User: The target is Immunity protein 50: MILEFNELPWSDATLVAVSVDRSNPGNQDEVVVHVRWPDGRNEQVTFVECRGARLALNFGVLGEDTIERAYVDDGSEVLADCRQRWAASGVLLPELQCFRIETCTTGSSLDILAMSWQVDPQ
The starting antibody Fv is: VH: EVKLEESGGGLVQPGGSMKLSCAASGFKFNRFSMNWVRQSPEKGLEWVAEIKHRTHKYAIYYAESVKERFTILRDDSKSSVYLQMNSLRAEDTGIYYCSRQPGGYSSNKLDLIYVWGAGTTVTVSS VL: DIQMTQSPTSLSASVGETVTITCRTSENIFTYLTWYQQKQGKSPQVLVYNADYLQDGVPSRFSGSGSGTQYSLKINSLQPEDFGTYYCQHYSKHPYTFGGGTKLEIK

Predicted structure:
């Protein structure tokens, strides 16, 4: 069985942290989202072989930043623009997807362009 | 094909040292945590150590029974994981396996194939 | 450490029967559980991970289920090659402990 991104228990999860390590560019282009699920588990969602990320992060609110929803954004203009730029260089990215995460406590949003993702226990 | 091949086992006296090696192939080694597990008739299967991958900062965990005596190491450029065992005791005797154990989910189905090597035997005896 | 209690310790069954092996845990492991089969002289082979996900290449007569502290492995229509020892292991937190095993003997 293939686990789908949209089937993870995003609703009422907590966005704990977002990490981006730029020390190995081109070889390890990753965004790591640290999540506490509604059942209390802590896991890391790693977006692998990223081609871009847009992070609109809001701060200054006391409390946990609860995830409202997260999904694969099939209609993403960010994804379409990214594919166009790479195609101009002769590179097709058919596996690339846009992963969108929206929070309700702060109203933050993440748009992550990645070839795949994985989830690991904390 | 995902493969793990252990080597380096043998006979060693109590108090001695030994280094086990595990060569991996058929997957993107640097994206996976690696584990050592041992098996003996007396204790059955016993998890020994884990080393995470680069995304998780190569975090290392040991079973309490081997802590401060064993060191797990990895070399991503050689797709290999190692177990340095010092101050060996009779109770460390067993078959040692390296494994890519299940740890999470992935969007890539090939990343969900979890395997153990065939094992290498360590005998600690006077 | 999380204690993993397998039952039964041993089991004899005939070809064609359906058997169930259980694994109880001393605390919630959130479905972070793997079932292994070990045939004599071989290393353990993964059958099921995350409690109910069948690894590719494993016959569909194997299935896993459970949640919380109680998990099961079911083998439908038992075959002669299913003889061996079955183990559960959790990976919810360190250390990743194993059950004591269930020896399955074919009559």
């Amino acid at each position: 069985m293939i686990l789908e991104f949209n089937e993870l228990p995003w609703s009422d999860a907590t966005l704990v942290a977002v990490s981006v390590d730029r020390s190995n560019p081109g070889n390890q282009d990753e965004v790591v989202v640290h999540v506490r699920w509604p059942d209390g588990r802590n896991e890391q969602v790693t977006f692998v072989e990223c081609r871009g990320a847009r992070l609109a992060l809001n701060f200054g609110v006391l409390g946990e930043d609860t995830i409202e929803r997260a999904y694969v954004d099939d209609g993403s203009e960010v994804l379409a623009d990214c594919r166009q730029r790479w195609a101009a260089s002769g590179v097709l990215l058919p596996e690339l997807q846009c992963f969108r995460i929206e929070t309700c406590t702060t109203g933050s949003s993440l748009d992550i362009l990645a070839m795949s993702w994985q989830v690991d226990p904390q | 094909e995902v493969k793990l091949e252990e080597s380096g086992g043998g006979l060693v006296q109590p108090g001695g040292s030994m280094k086990l090696s595990c060569a991996a192939s058929g997957f993107k080694f640097n994206r996976f945590s690696m584990n050592w597990v041992r098996q003996s008739p007396e204790k059955g299967l016993e998890w020994v150590a884990e080393i995470k991958h680069r995304t998780h900062k190569y975090a290392i965990y040991y079973a309490e029974s081997v802590k401060e005596r064993f060191t797990i190491l990895r070399d991503d450029s050689k797709s290999s994981v190692y177990l340095q065992m010092n101050s060996l005791r009779a109770e460390d005797t067993g078959i040692y396996y390296c494994s890519r154990q299940p740890g999470g989910y992935s969007s890539n189905k090939l990343d969900l194939i979890y395997v153990w090597g065939a094992g290498t035997t360590v005998t600690v005896s006077s | 450490d999380i204690q993993m209690t397998q039952s039964p310790t041993s089991l004899s069954a005939s070809v064609g029967e359906t058997v169930t092996i259980t694994c109880r845990t001393s605390e919630n492991i959130f479905t972070y559980l793997t079932w292994y089969q070990q045939k004599q002289g071989k290393s353990p082979q993964v059958l099921v991970y995350n409690a109910d996900y069948l690894q590719d290449g494993v016959p569909s007569r194997f299935s896993g289920s459970g949640s919380g502290t109680q998990y099961s492995l079911k083998i439908n229509s038992l075959q002669p090659e299913d003889f061996g020892t079955y183990y559960c292991q959790h990976y919810s937190k360190h250390p990743y402990t194993f059950g004591g095993g269930t020896k399955l003997e074919i009559k």
How does it sit?

Advisor: Every structure and change in binding here is a prediction, not a measurement. Numbering is sequential along each chain; HC and LC mark the antibody's heavy and light chains, and unprefixed residues are the target's.

In CDR-H3, HC Tyr105 and HC Ser107 form backbone hydrogen bonds with Val119 and Trp117, along a target strand. CDR-H1 makes salt bridges to Glu49, while CDR-H2 reaches polar residues including Gln28, Glu30 and Gln44. LC Phe30 and LC Tyr32 rest against Arg41.

User: What does LC Tyr32→Ser do?

Advisor: Predicted affinity decreases sharply. This CDR-L1 tyrosine lies against Arg41 and Pro121 and hydrogen-bonds to Glu43. With serine, the model cannot place the antibody reliably, perhaps because so small a residue leaves Arg41 uncovered.

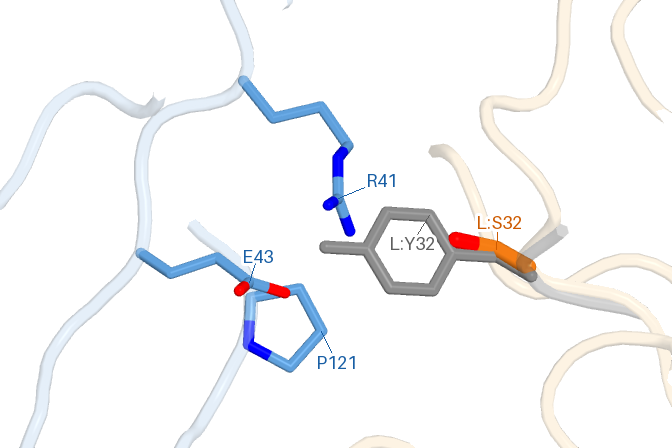
LC Tyr32→Ser near Arg41, Glu43 and Pro121, with the old side chain gray, the new one orange and target residues blue. Each close-up shows one of several predicted models, with close polar atoms joined by dashes; the text goes by what most predictions agree on, which may be fewer bonds.

User: And HC His53→Tyr with HC Ser107→Met?

Advisor: The pair is expected to help and becomes the parent. In CDR-H2, tyrosine turns a glancing contact into hydrogen bonds with Gln118 and Asp120. Methionine trades serine's hydrogen bonds to Trp117 for packing against Ser116 and Trp117. HC Arg31 gains a bond to Gln118, while HC Lys28 loses Glu49. Neither mutation can be credited alone.

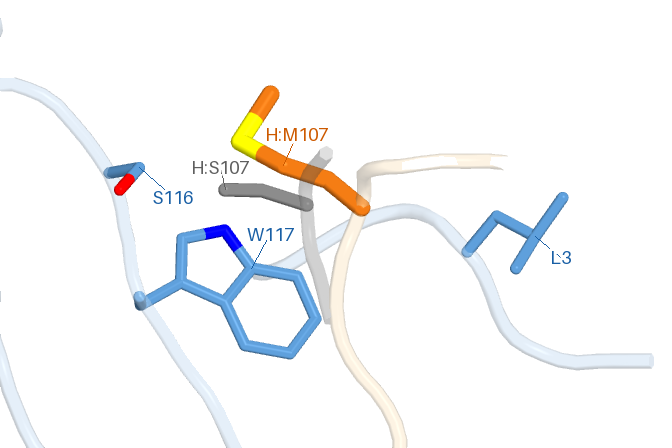
HC Ser107→Met beside Leu3, Ser116 and Trp117.

User: What about HC Arg31→Lys?

Advisor: It is far less likely to bind, by the model, which finds no dependable pose. This CDR-H1 arginine pairs with Glu30, touches Val48 and hydrogen-bonds to Gln118. Lysine keeps the charge, so arginine's reach and branched hydrogen-bonding group probably matter.

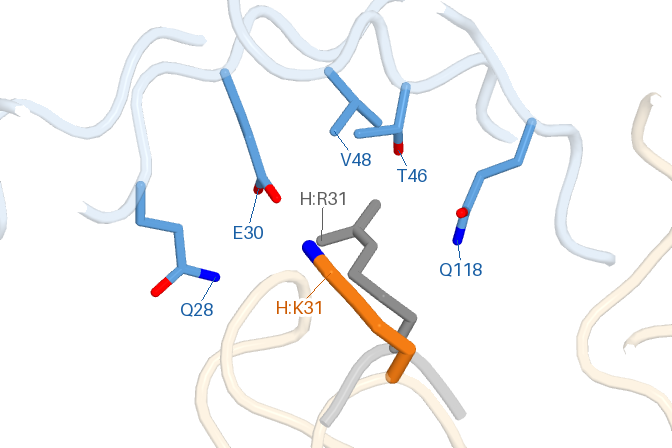
HC Arg31→Lys among Glu30, Val48 and Gln118.

User: How does HC Gly104→Thr fare?

Advisor: It strongly outperforms the parent in silico and replaces it. Glycine only brushes the strand. Threonine hydrogen-bonds to Glu43 and pairs its backbone with Val119, while HC Tyr105 gains Arg41 and Trp117. A β-branched residue may favor the extended shape this pairing needs.

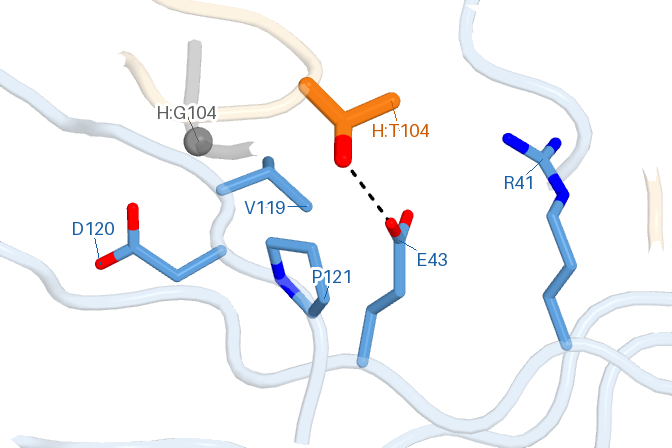
HC Gly104→Thr near Glu43 and Val119, with the old binder overlaid on the new pose.

User: What about HC Arg31→Gln with HC Tyr105→Phe?

Advisor: Together they are predicted to be highly deleterious. Glutamine keeps the backbone bond to Gln118 but loses the Glu30 salt bridge. Phenylalanine preserves the hydrophobic contacts but lacks the hydroxyl for Arg41. Either loss could contribute.

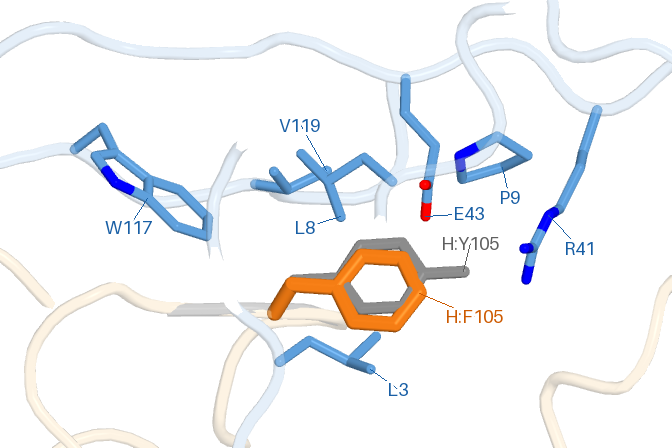
HC Tyr105→Phe among Leu3, Leu8, Arg41, Trp117 and Val119.

User: And HC His56→Thr?

Advisor: Expect it to hurt badly. Histidine lies against Gln44 and hydrogen-bonds to it; the shorter threonine hardly reaches. HC Thr55 also loses its bond to Glu30, suggesting that the histidine helps position CDR-H2.

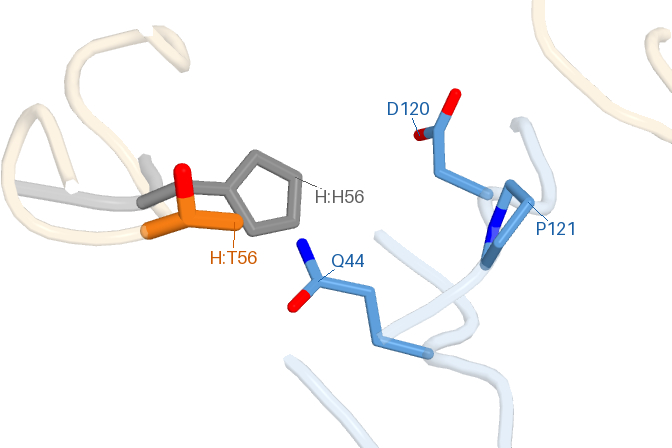
HC His56→Thr near Gln44 and Asp120.

User: What does LC Tyr32→Ile do?

Advisor: It is predicted to be neutral, so the parent stays. Isoleucine gives up Glu43 and Pro121 but still covers Arg41, and HC Thr104 picks up Pro121. Compared with serine, this suggests bulk matters more than the hydroxyl, although the parents differ.

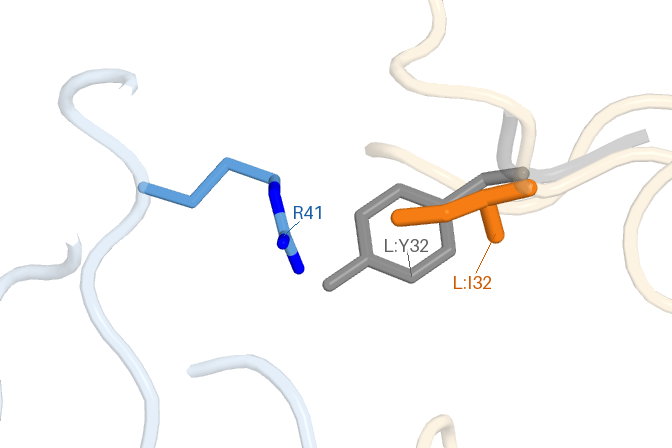
LC Tyr32→Ile beside Arg41, with the old binder overlaid on the new pose.

User: How about HC Arg31→Asn with HC Tyr105→Val?

Advisor: Predicted affinity decreases steeply, and the pose becomes uncertain. Both side chains shrink, plausibly falling short of Glu30 and of the patch around Leu8 and Trp117, respectively. Their effects cannot be separated.

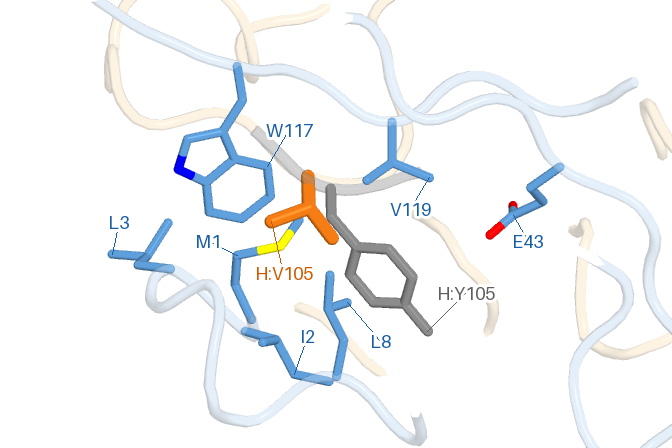
HC Tyr105→Val near Leu3, Leu8, Trp117 and Val119.

User: And HC Tyr105→Phe with HC Ser106→Asp?

Advisor: This variant underperforms heavily in silico. Aspartate contacts Gln118, which serine only grazes, but phenylalanine loses Leu8, Arg41 and Trp117. HC Thr104 also lets go of Glu43 and Val119. Phenylalanine keeps its hydrophobic contacts in the earlier variant, so aspartate may be shifting the loop, though it is never tested alone.

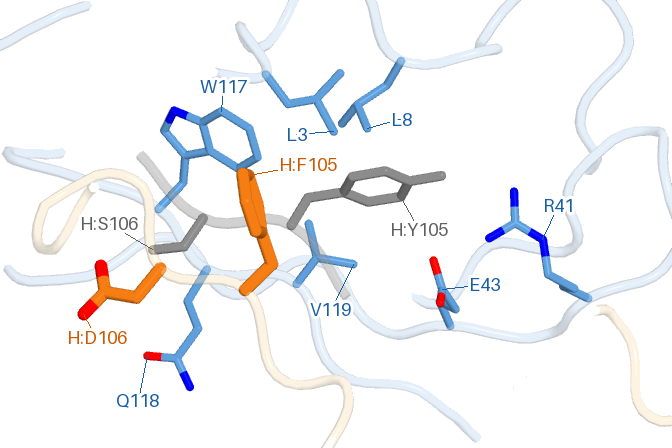
HC Tyr105→Phe and HC Ser106→Asp near Leu3, Trp117, Gln118 and Val119.

User: What about HC Ser106→Pro?

Advisor: The model makes it much less likely to bind. Neither residue has much target contact, yet HC Thr104 again loses Glu43 and Val119. Proline's constrained backbone probably distorts the loop where it follows the strand.

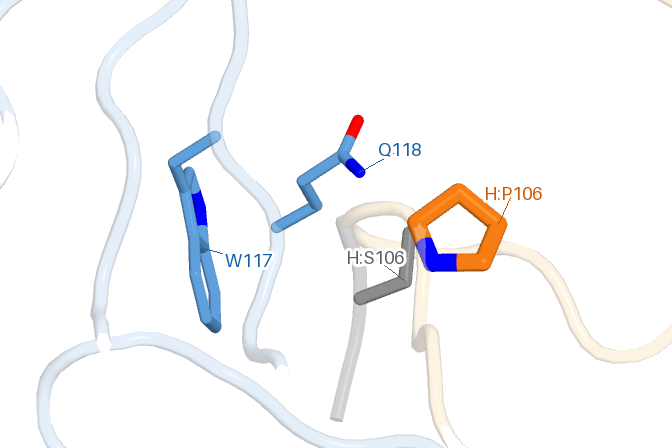
HC Ser106→Pro beside Trp117 and Gln118.

User: And HC Gly103→Leu?

Advisor: Predicted affinity increases substantially, making this the parent. Where glycine offers almost no contact, leucine lies across Gln118 and Asp120, apparently filling a gap. HC Tyr53 and HC His56 also settle against Asp120, and HC Tyr105 reaches Pro9.

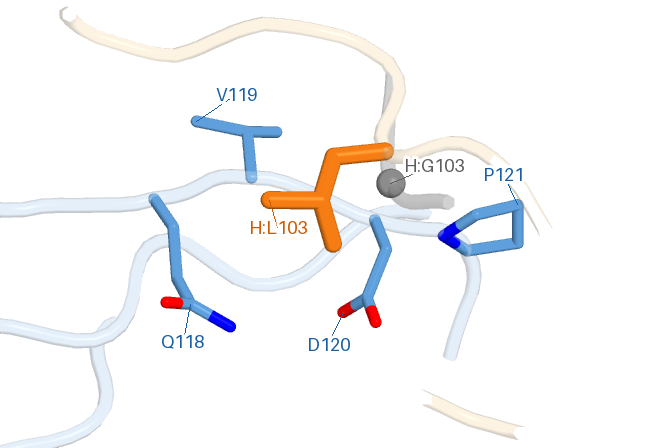
HC Gly103→Leu near Gln118, Val119 and Asp120.

User: How do HC Lys57→Ala and HC Leu103→Tyr fare together?

Advisor: They are expected to hurt. Alanine drops a marginal contact with Asp21. Tyrosine adds a hydrogen bond to Gln118, but HC Arg31 loses its backbone bond there and HC Tyr53 its packing against Asp120. Crowding is possible, but so is a cost from removing the lysine.

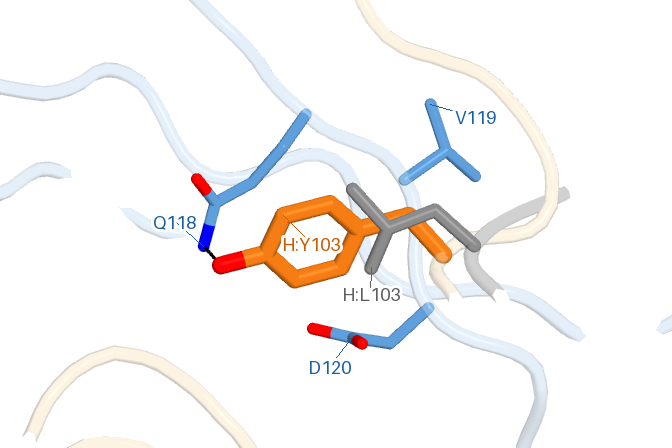
HC Leu103→Tyr beside Gln118, Val119 and Asp120.

User: What does HC Thr104→Glu do?

Advisor: The predicted effect is strongly deleterious. Glutamate keeps the Val119 backbone bond and forms a salt bridge with Arg41, but replaces threonine's hydrogen bond to Glu43 with a nearby negative charge. Repulsion likely outweighs the new pairing.

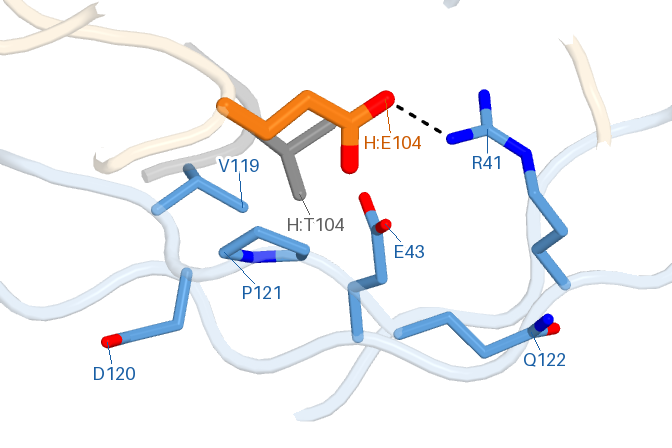
HC Thr104→Glu near Arg41, Glu43 and Val119.

User: And LC Phe30→Tyr?

Advisor: Predicted affinity is essentially unchanged, and phenylalanine stays. Both rings rest against Asp39 and Arg41, and the hydroxyl finds no target partner.

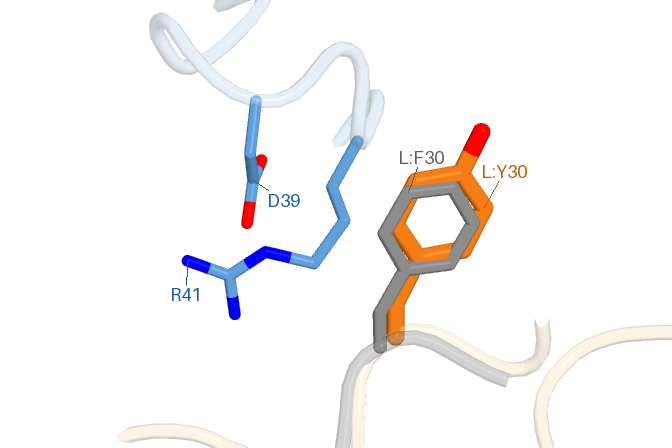
LC Phe30→Tyr beside Asp39 and Arg41.

User: What about HC Tyr105→Met?

Advisor: It underperforms in silico. Methionine retains Ile2, Leu8, Trp37 and Val119 but loses Pro9 and Trp117. A slender chain seems to fill this hydrophobic patch less well than a broad ring.

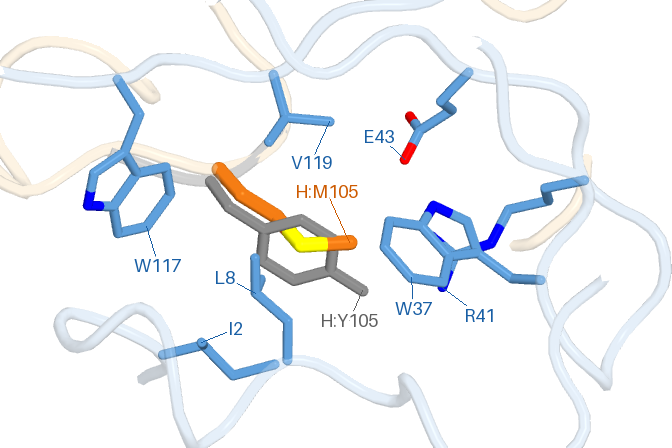
HC Tyr105→Met among Ile2, Leu8, Trp37, Trp117 and Val119.

User: How does HC Leu103→Phe compare?

Advisor: It comes out neutral in silico, so leucine remains. The ring keeps Gln118 and Asp120 and adds Val119, but HC Arg31 loses its backbone bond to Gln118 and HC Tyr105 loses Pro9. These changes may cancel.

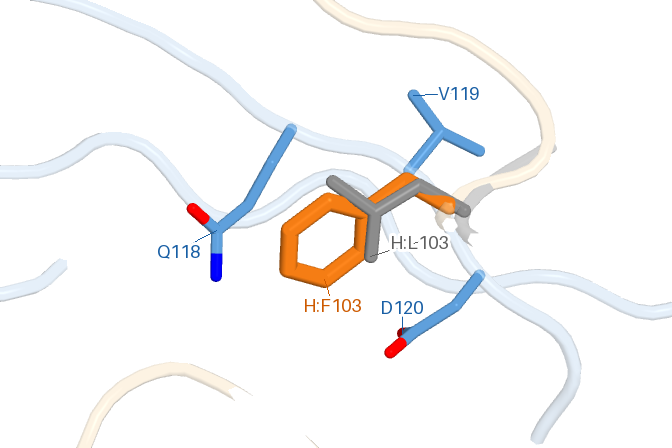
HC Leu103→Phe near Gln118, Val119 and Asp120.

User: And HC Tyr105→Glu with HC Asn108→Arg?

Advisor: Predicted affinity decreases. Glutamate hydrogen-bonds to the Ile2 backbone but loses Pro9 and Trp37, and brings charge into hydrophobic surroundings. Arginine, like asparagine, only skims Leu3. Glutamate is the likelier cause, though this variant cannot establish that.

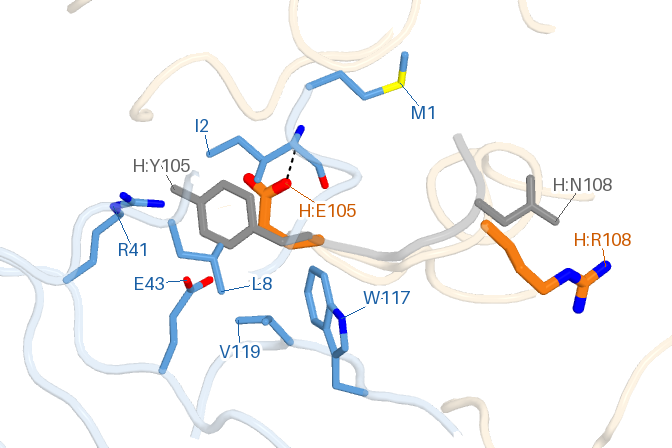
HC Tyr105→Glu and HC Asn108→Arg near Ile2, Leu8, Trp117 and Val119.

User: Which design is best overall, and what does this target want?

Advisor: The best carries HC His53→Tyr, HC Gly103→Leu, HC Gly104→Thr and HC Ser107→Met. It far outperforms the start in silico, with a confidently modelled interface.

Its sequence is: VH: EVKLEESGGGLVQPGGSMKLSCAASGFKFNRFSMNWVRQSPEKGLEWVAEIKYRTHKYAIYYAESVKERFTILRDDSKSSVYLQMNSLRAEDTGIYYCSRQPLTYSMNKLDLIYVWGAGTTVTVSS VL: DIQMTQSPTSLSASVGETVTITCRTSENIFTYLTWYQQKQGKSPQVLVYNADYLQDGVPSRFSGSGSGTQYSLKINSLQPEDFGTYYCQHYSKHPYTFGGGTKLEIK

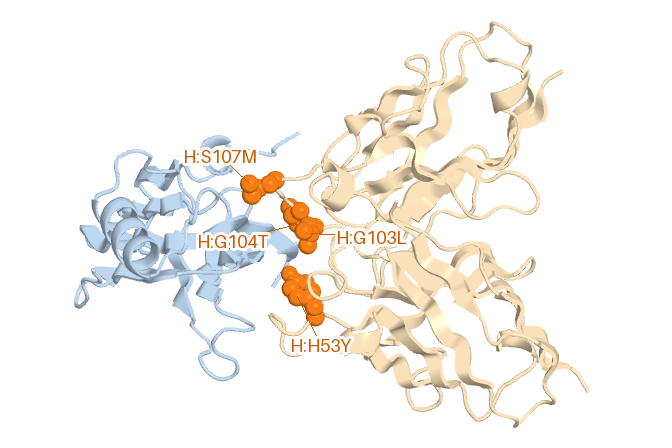
The final complex, with the target pale blue, the binder pale orange and side chains that differ from the start as orange spheres.

The predictions favor a CDR-H3 whose backbone pairs with Val119. They prefer a sizeable hydrophobe at HC 103 over Gln118 and Asp120, an uncharged hydrogen-bond donor such as threonine at HC 104 beside Glu43, and tyrosine at HC 105 in the patch around Leu8, Trp37 and Trp117.

Around that core, they favor keeping HC Arg31 near Val48 and Gln118, HC His56 against Gln44, and bulky residues at LC 30 and LC 32 over Arg41. HC Tyr53 and HC Met107 are supported only as a pair.

They argue against negative charge beside Glu43, proline at HC 106, lysine at HC 31, and small side chains at HC 56 or LC 32.